Substitutions in a helical minibinder against a putative transcriptional regulator

A binder for this site must cover a largely hydrophobic, helical surface while accommodating the charged side chains that interrupt it. The target is a putative transcriptional regulator from Roseobacteraceae, possibly a single domain of it, and the binder is a 77-residue design with two helices. All structures and binding effects here are computed, not measured.

Target sequence: MSGDTTTDLRSDFIERMGLIAQGEGMPRSAGRMLALLIWDGEPIAFADLAATLQISRGNVSTSARLLEERGLVRRVSRPAERQDFFQIAPNAFLSMLNGTRVRIENAMGEIEKVLETLPAREQGPRTRLTEYAEFYRAIADGLQTAVDRLQSPGR

Starting binder sequence: SKERRALLATLRFLRFQLKMIRELLKVGLILFEERAAKRGESGTESAKRVARAFKSAIRDVKDMEDAVSDLIDALES

Co-folded model of the target and the binder:
Amino acid sequence: MSGDTTTDLRSDFIERMGLIAQGEGMPRSAGRMLALLIWDGEPIAFADLAATLQISRGNVSTSARLLEERGLVRRVSRPAERQDFFQIAPNAFLSMLNGTRVRIENAMGEIEKVLETLPAREQGPRTRLTEYAEFYRAIADGLQTAVDRLQSPGR
Amino acid sequence: SKERRALLATLRFLRFQLKMIRELLKVGLILFEERAAKRGESGTESAKRVARAFKSAIRDVKDMEDAVSDLIDALES
Repeated sequence: MSGDTTTDLRSDFIERMGLIAQGEGMPRSAGRMLALLIWDGEPIAFADLAATLQISRGNVSTSARLLEERGLVRRVSRPAERQDFFQIAPNAFLSMLNGTRVRIENAMGEIEKVLETLPAREQGPRTRLTEYAEFYRAIADGLQTAVDRLQSPGR
Repeated sequence: SKERRALLATLRFLRFQLKMIRELLKVGLILFEERAAKRGESGTESAKRVARAFKSAIRDVKDMEDAVSDLIDALES
């Protein structure tokens, strides 16, 4: 059966992102849910998420909460419907990069507090962490520029 | 420590996001090239410029993934 190339790509993207999430310590279902919402773009009902991804309602709830906390997904209510819908948050790429940058900066701030109590001879870790924070800020800015170019070519 | 583990978890999430962006760029390039082919535009300079931008972005994201991996490795050692 000749498949629609777009449908094959969608399924591959969803499964690949699930595996990538799992390898990074996230639930596989969270990676799959994020990928589906990015690809489809439209709000998807809670029950349809469970059915499409073939996961439990508990996994949908846990995955949605994780993604909401990260600013990647938002809950949408519709007046005529009793269940929640979920969709990719506006500017998800930018939000994803900025959110990660802020989280890195906050975590490094906590580490710097700990490092203030360390003997002076342990300067290497402090210097390395500061250097990497600067690199990640530049990375987020660069990715923002690339996304803008791809979404608005020639404007 | 708790702070170290929290930083590692955040860095792994960053690496997940970078890998996701790189996969999206790869898919975008495929879809762009298919659309260009259907319109008879595959050889135009405009289409080539867009394809090069996708490929450059994919390479840049991979370099960022590698830098994050280096930091994770340093923190785990």

Substitutions always refer to the binder. Each variant is built on and compared with the working design, the best so far. Because substitutions arrive in groups, explanations for individual residues are inferences.

Variant p.Phe13Leu + p.Leu14Gln + p.Lys19Met + p.Glu23Lys is predicted to be strongly unfavorable for binding. No reliable complex emerges, so only the old contacts offer clues. In the first helix, binder Phe13 lies against target Met26 and Arg70, and binder Leu14 against target Thr100. The other substitutions remove the charges that pair with target Glu24 and Arg16.

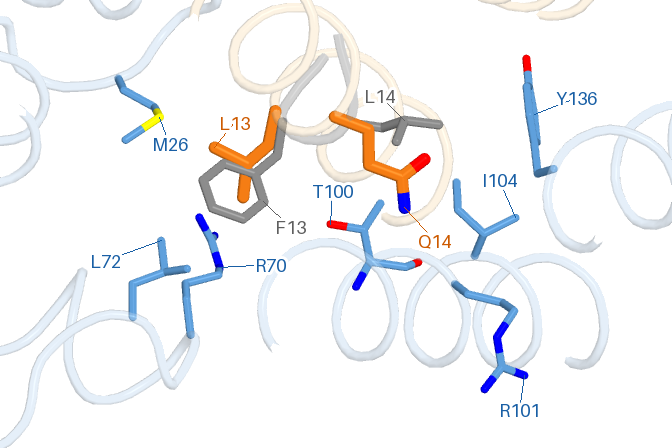
Substitutions p.Leu14Gln and p.Phe13Leu, laid onto the earlier pose near target Met26, Arg70 and Thr100, with old side chains gray, new ones orange and target residues blue. Each close-up shows one of several predicted models, with close polar atoms joined by dashes; the description keeps to bonds found in a majority of the models.

For p.Phe16Trp + p.Ala67Val + p.Val68Lys, the prediction is much looser binding, again without a dependable pose. Binder Phe16 occupies a pocket formed by target Met17, Ile20, Ala21, Glu24, Met26 and Leu34, which tryptophan may crowd. The two second-helix positions start without steady contacts.

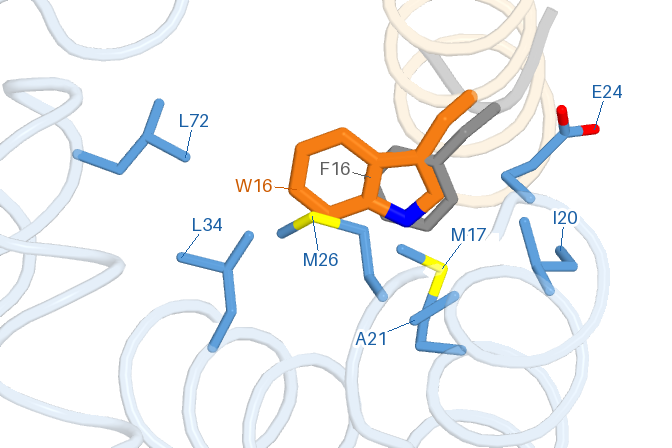
Substitution p.Phe16Trp beside target Met17, Ile20, Met26 and Leu34.

If given p.Thr10Trp + p.Leu14Tyr + p.Glu23Tyr + p.Met64Leu, the binder is expected to bind worse. Binder Tyr23 still touches target Arg16 but cannot form glutamate's salt bridge, and it loses target Phe13 and Ile20. Binder Trp10 trades target Ile104 for Arg103, binder Tyr14 picks up Ile104, and binder Leu64 loses target Leu143.

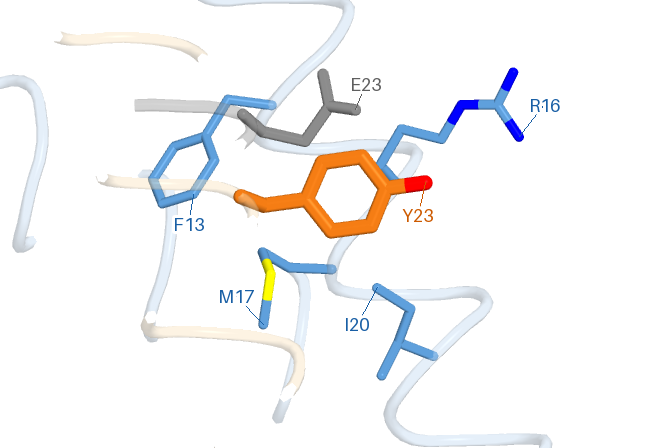
Substitution p.Glu23Tyr beside target Phe13, Arg16, Met17 and Ile20.

Carrying p.Glu3Asp + p.Lys19Trp + p.Glu23Asp + p.Asp70Trp, the design is predicted to be a far weaker binder and cannot be placed reliably. Tryptophan cannot replace binder Lys19 as a charge partner for target Glu24, and the shorter Asp23 may struggle to reach target Arg16. Binder positions 3 and 70 have little contact to lose.

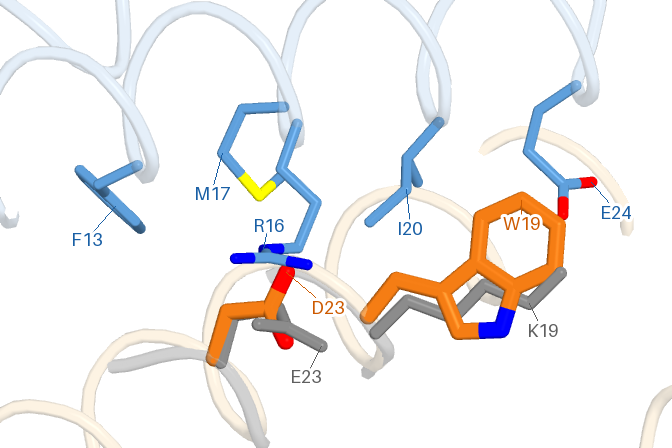
Substitutions p.Glu23Asp and p.Lys19Trp, laid onto the earlier pose near target Arg16, Ile20 and Glu24.

Variant p.Thr10Asp + p.Gln17Leu + p.Asp60Glu + p.Ala67Leu is predicted to be favorable for binding and becomes the working design. Binder Asp10 exchanges contact with target Ile104 for a salt bridge to Arg103, while the longer binder Glu60 reaches target Arg149. Binder Leu17 gives up hydrogen bonds to target Thr100 and the Met96 backbone but keeps a nonpolar contact with Met96. Binder Leu67 newly meets target Phe135. The new charge pairs and hydrophobic contact plausibly outweigh the lost hydrogen bonds.

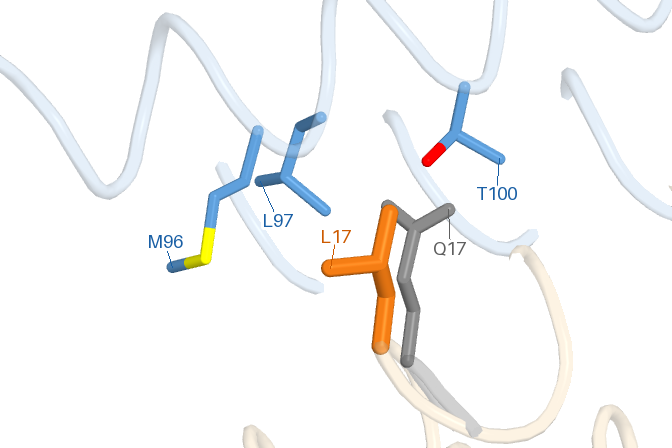
Substitution p.Gln17Leu beside target Met96, Leu97 and Thr100.

For p.Phe16Trp + p.Lys19Tyr + p.Leu25Phe + p.Leu71Val, modelled binding is much looser. Binder Trp16 stays in the pocket and hydrogen-bonds to the target Met17 backbone, but binder Tyr19 forfeits the salt bridge to target Glu24, which binder Arg15 also stops resting against. Binder Phe25 loses target Leu150, and binder Val71 trades target Tyr132 for Ile139. The added hydrogen bond apparently cannot compensate.

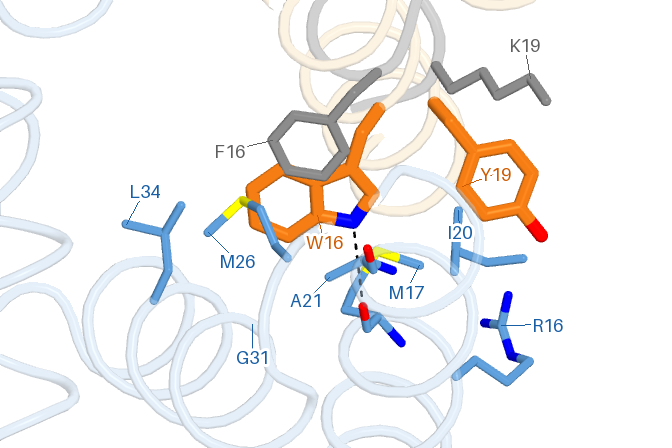
Substitutions p.Phe16Trp and p.Lys19Tyr beside target Met17, Ile20 and Gly31.

If given p.Leu11Met + p.Glu23Lys + p.Leu24Val + p.Leu71Tyr, the binder is expected to bind worse. Binder Lys23 puts a positive charge beside target Arg16, probably turning attraction into repulsion. The shorter binder Val24 no longer reaches target Ile38 or Phe93, and binder Tyr71 loses target Tyr132 and Phe135. Binder Met11 does gain target Ile104.

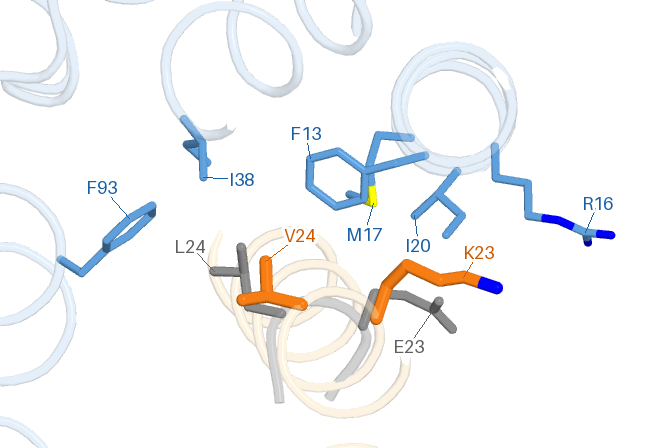
Substitutions p.Glu23Lys and p.Leu24Val beside target Arg16, Ile38 and Phe93.

Carrying p.Arg12Tyr + p.Phe13Tyr + p.Arg15Phe + p.Met64His, the design is predicted to be a far weaker binder, with no trustworthy pose. Replacing binder Arg15 removes a salt bridge to target Glu24, which binder Arg12 also grazes. Binder Tyr13 and His64 add polar atoms where the old side chains lie against target Met26 and Gly142, respectively.

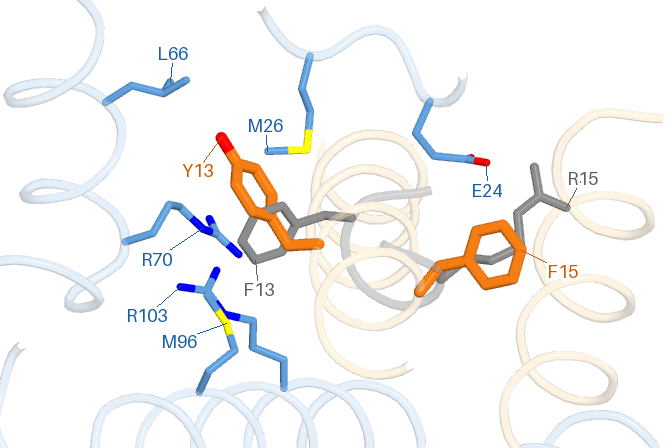
Substitutions p.Phe13Tyr and p.Arg15Phe beside target Glu24, Met26 and Arg70.

Variant p.Phe16Val + p.Ile21Val + p.Leu24Phe is predicted to be roughly neutral for binding and is not retained. Binder Val16 loses target Met17, Ile20 and Leu34, binder Val21 makes no steady contact, and binder Phe24 trades target Phe93 for Trp39. The pose shifts, bringing binder Phe13 onto target Gly25 and Leu66 while other contacts lapse, so gains may offset losses.

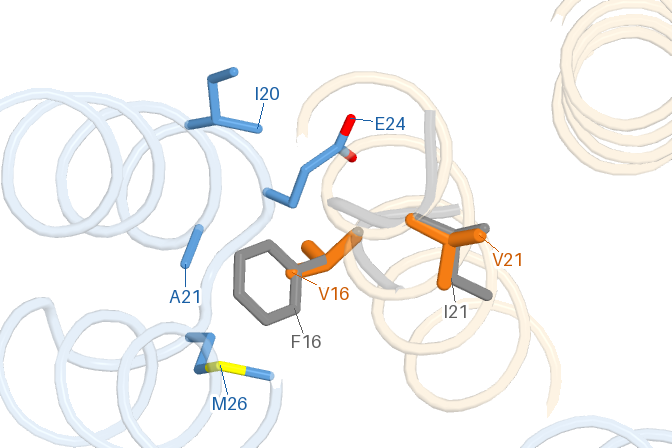
Substitutions p.Phe16Val and p.Ile21Val near target Ala21, Glu24 and Met26, with the old binder laid onto the new pose.

For p.Leu7Gln + p.Lys48Leu + p.Ile58Arg, the prediction is tighter binding, and all three substitutions enter the working design. The contacts do not readily explain this. Binder Gln7 only brushes target Ala107, which leucine contacts more fully, and second-helix positions 48 and 58 have no steady partner before or after. Elsewhere, binder Phe13 gains target Leu72, while binder Lys26 approaches the like-charged target Arg16.

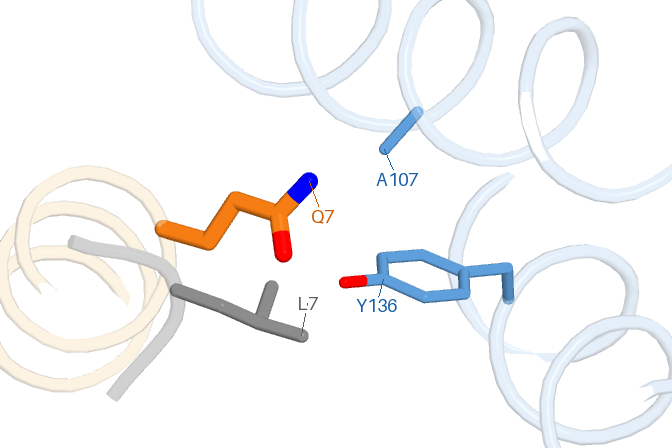
Substitution p.Leu7Gln beside target Ala107 and Tyr136.

If given p.Phe13Lys + p.Lys19His + p.Leu67Phe, the binder is expected to bind much worse, and its placement is uncertain. Binder Lys13 would bring positive charge to an aromatic ring's seat among target Met26, Arg70 and Leu72. Mostly uncharged, binder His19 is a poor partner for target Glu24, and binder Phe67 adds bulk where leucine meets target Ile139.

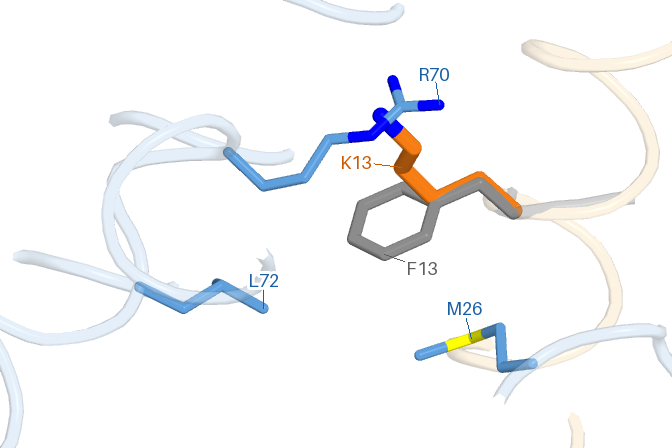
Substitution p.Phe13Lys, laid onto the earlier pose near target Met26, Arg70 and Leu72.

Carrying p.Leu14Asn + p.Met20Ile + p.Glu23Tyr + p.Asp70Val, the design is a far weaker binder in the model, and its pose shifts. Binder Asn14 hydrogen-bonds to target Thr100 but loses Leu143. Binder Tyr23 replaces the salt bridge with hydrogen bonds to target Asp12 and Arg16. Binder Ile20 loses target Leu34, Ile38 and Phe93, and binder Val70 loses target Phe135. The new hydrogen bonds seem a poor exchange.

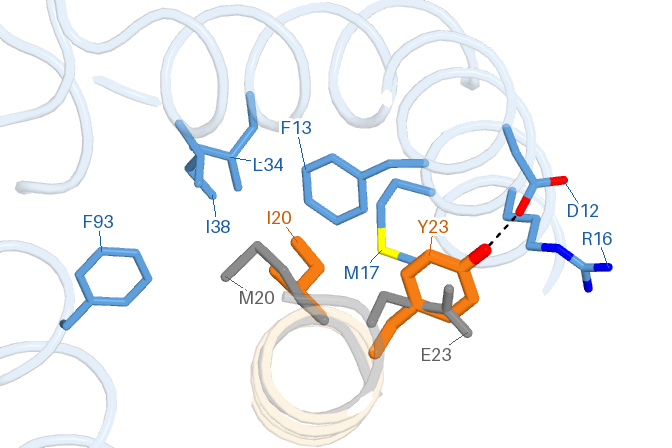
Substitutions p.Glu23Tyr and p.Met20Ile beside target Asp12, Arg16, Met17 and Leu34.

Variant p.Arg12Leu + p.Glu23Arg + p.Leu24Phe + p.Ile30Leu is predicted to be strongly unfavorable for binding. Binder Arg23 finds a salt bridge to target Asp12 but sits close to the positive Arg16. Binder Phe24 trades target Phe93 for Ile38, binder Leu30 loosens contact with target Leu9, and binder position 12 remains marginal. Since p.Leu24Phe also occurs in the neutral variant, the charge reversal is the more plausible liability.

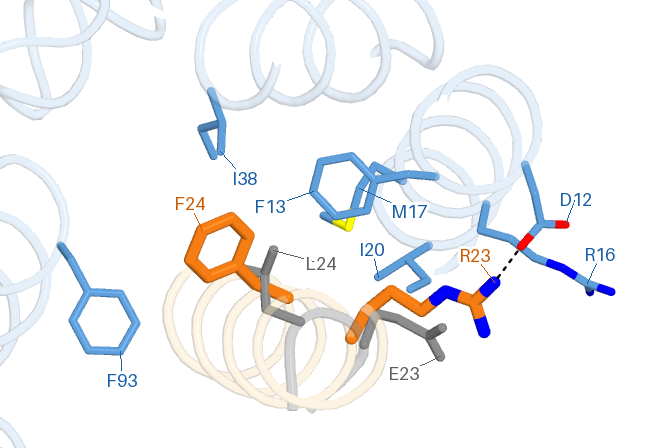
Substitutions p.Glu23Arg and p.Leu24Phe beside target Asp12, Arg16, Ile38 and Phe93.

For p.Phe13Ile + p.Phe16Tyr + p.Leu17Tyr + p.Leu67Ile, modelled binding is looser. Binder Ile13 loses target Met26 and Leu72 and only skims Arg70, suggesting that a compact, branched side chain underfills this spot. Binder Tyr16 hydrogen-bonds to the target Gly31 backbone but loses Leu34. Binder Tyr17 and Ile67 add target Leu72 and Phe135, respectively, without rescuing the variant.

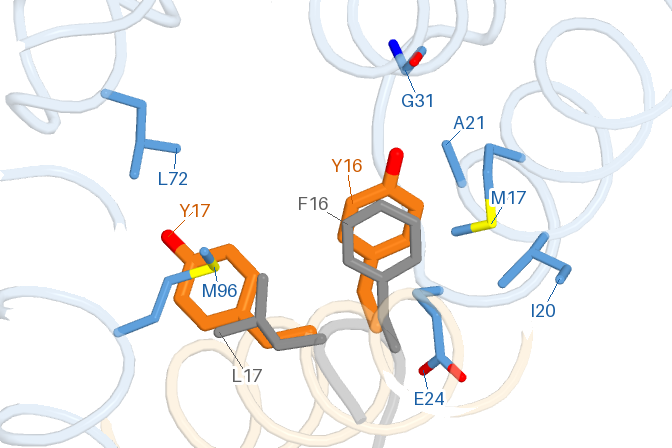
Substitutions p.Phe16Tyr and p.Leu17Tyr beside target Gly31, Leu72 and Met96.

If given p.Phe13Tyr + p.Leu14Tyr + p.Lys19Arg + p.Leu67Lys, the binder is expected to bind worse. Binder Arg19 preserves the salt bridge to target Glu24, and binder Tyr14 adds target Ile104 and Ile139. However, binder Tyr13 loses target Leu72, and binder Lys67 largely withdraws from Ile139. Polar groups may be ill suited to these hydrophobic surroundings.

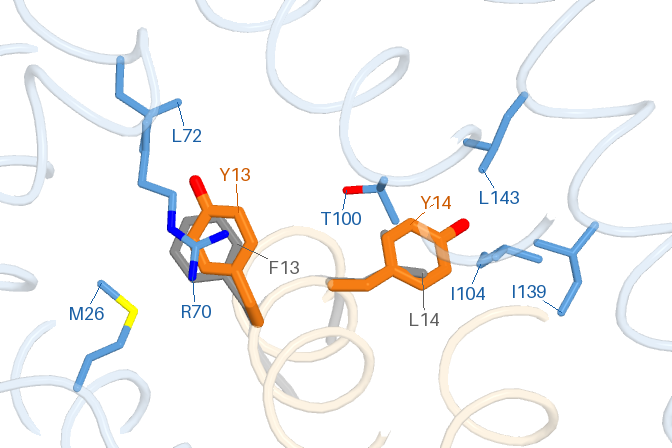
Substitutions p.Phe13Tyr and p.Leu14Tyr beside target Met26, Leu72, Thr100 and Ile104.

Carrying p.Ala9Lys + p.Met20Gly + p.Ala53Gly + p.Met64Leu, the design is predicted to be a stronger binder and becomes the working design. Binder Leu64 extends contact from target Gly142 to Ile139 and Leu143, while binder Lys9 and Gly53 scarcely meet the target. Binder Gly20 surrenders methionine's contacts with target Leu34, Ile38 and Phe93 and only grazes Phe13 and Met17. Removing bulk might let the helix seat better, but the contacts do not establish this, and p.Met64Leu also appears in an earlier unfavorable variant.

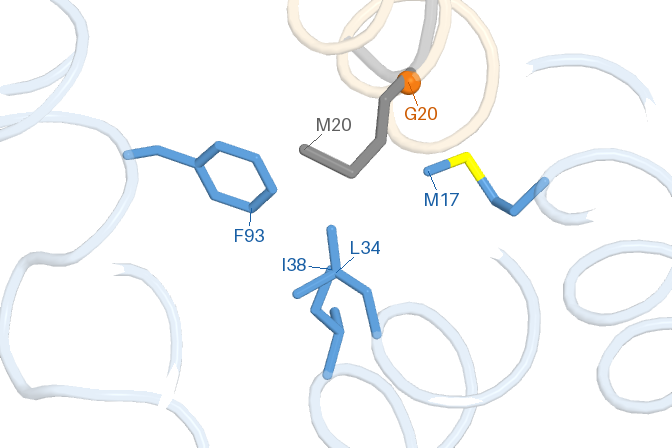
Substitution p.Met20Gly beside target Met17, Leu34, Ile38 and Phe93.

This design is the best overall, with a confidently modelled interface and far better predicted binding than the start. It combines p.Leu7Gln + p.Ala9Lys + p.Thr10Asp + p.Gln17Leu + p.Met20Gly + p.Lys48Leu + p.Ala53Gly + p.Ile58Arg + p.Asp60Glu + p.Met64Leu + p.Ala67Leu.

Final binder sequence: SKERRAQLKDLRFLRFLLKGIRELLKVGLILFEERAAKRGESGTESALRVARGFKSARREVKDLEDLVSDLIDALES

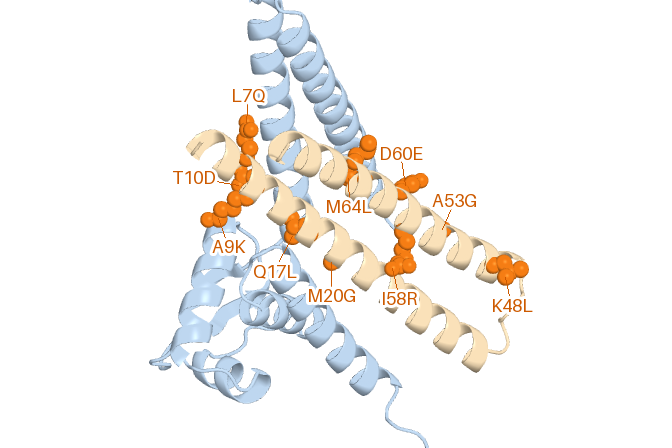
The final complex, with the target pale blue, the binder pale orange and side chains that differ from the start as orange spheres.

The predictions favor a hydrophobic face on the first helix. Binder Phe13 covers target Met26, Arg70 and Leu72, and binder Phe16 fills the adjacent pocket, although valine there is tolerated in a shifted pose. Aliphatic side chains at binder positions 14, 17, 21 and 24 meet the surface around target Phe93, Met96 and Thr100, while position 20 needs no side chain. On the second helix, binder Leu64, Leu67, Val68 and Leu71 cover target residues between Phe135 and Leu143.

The predictions also favor complementary charges around this core: binder Arg15 and Lys19 for target Glu24, binder Glu60 for target Arg149, and binder Asp10, which finally pairs with target Arg70. Every variant replacing binder Phe13, Leu14, Lys19 or Glu23 fares worse, though none isolates the replacement, and the Glu23 salt bridge is absent from the final model. The features to avoid are positive charge at binder position 23, loss of the charge partners for target Glu24, larger rings at binder position 16, and polar or small side chains at binder position 13.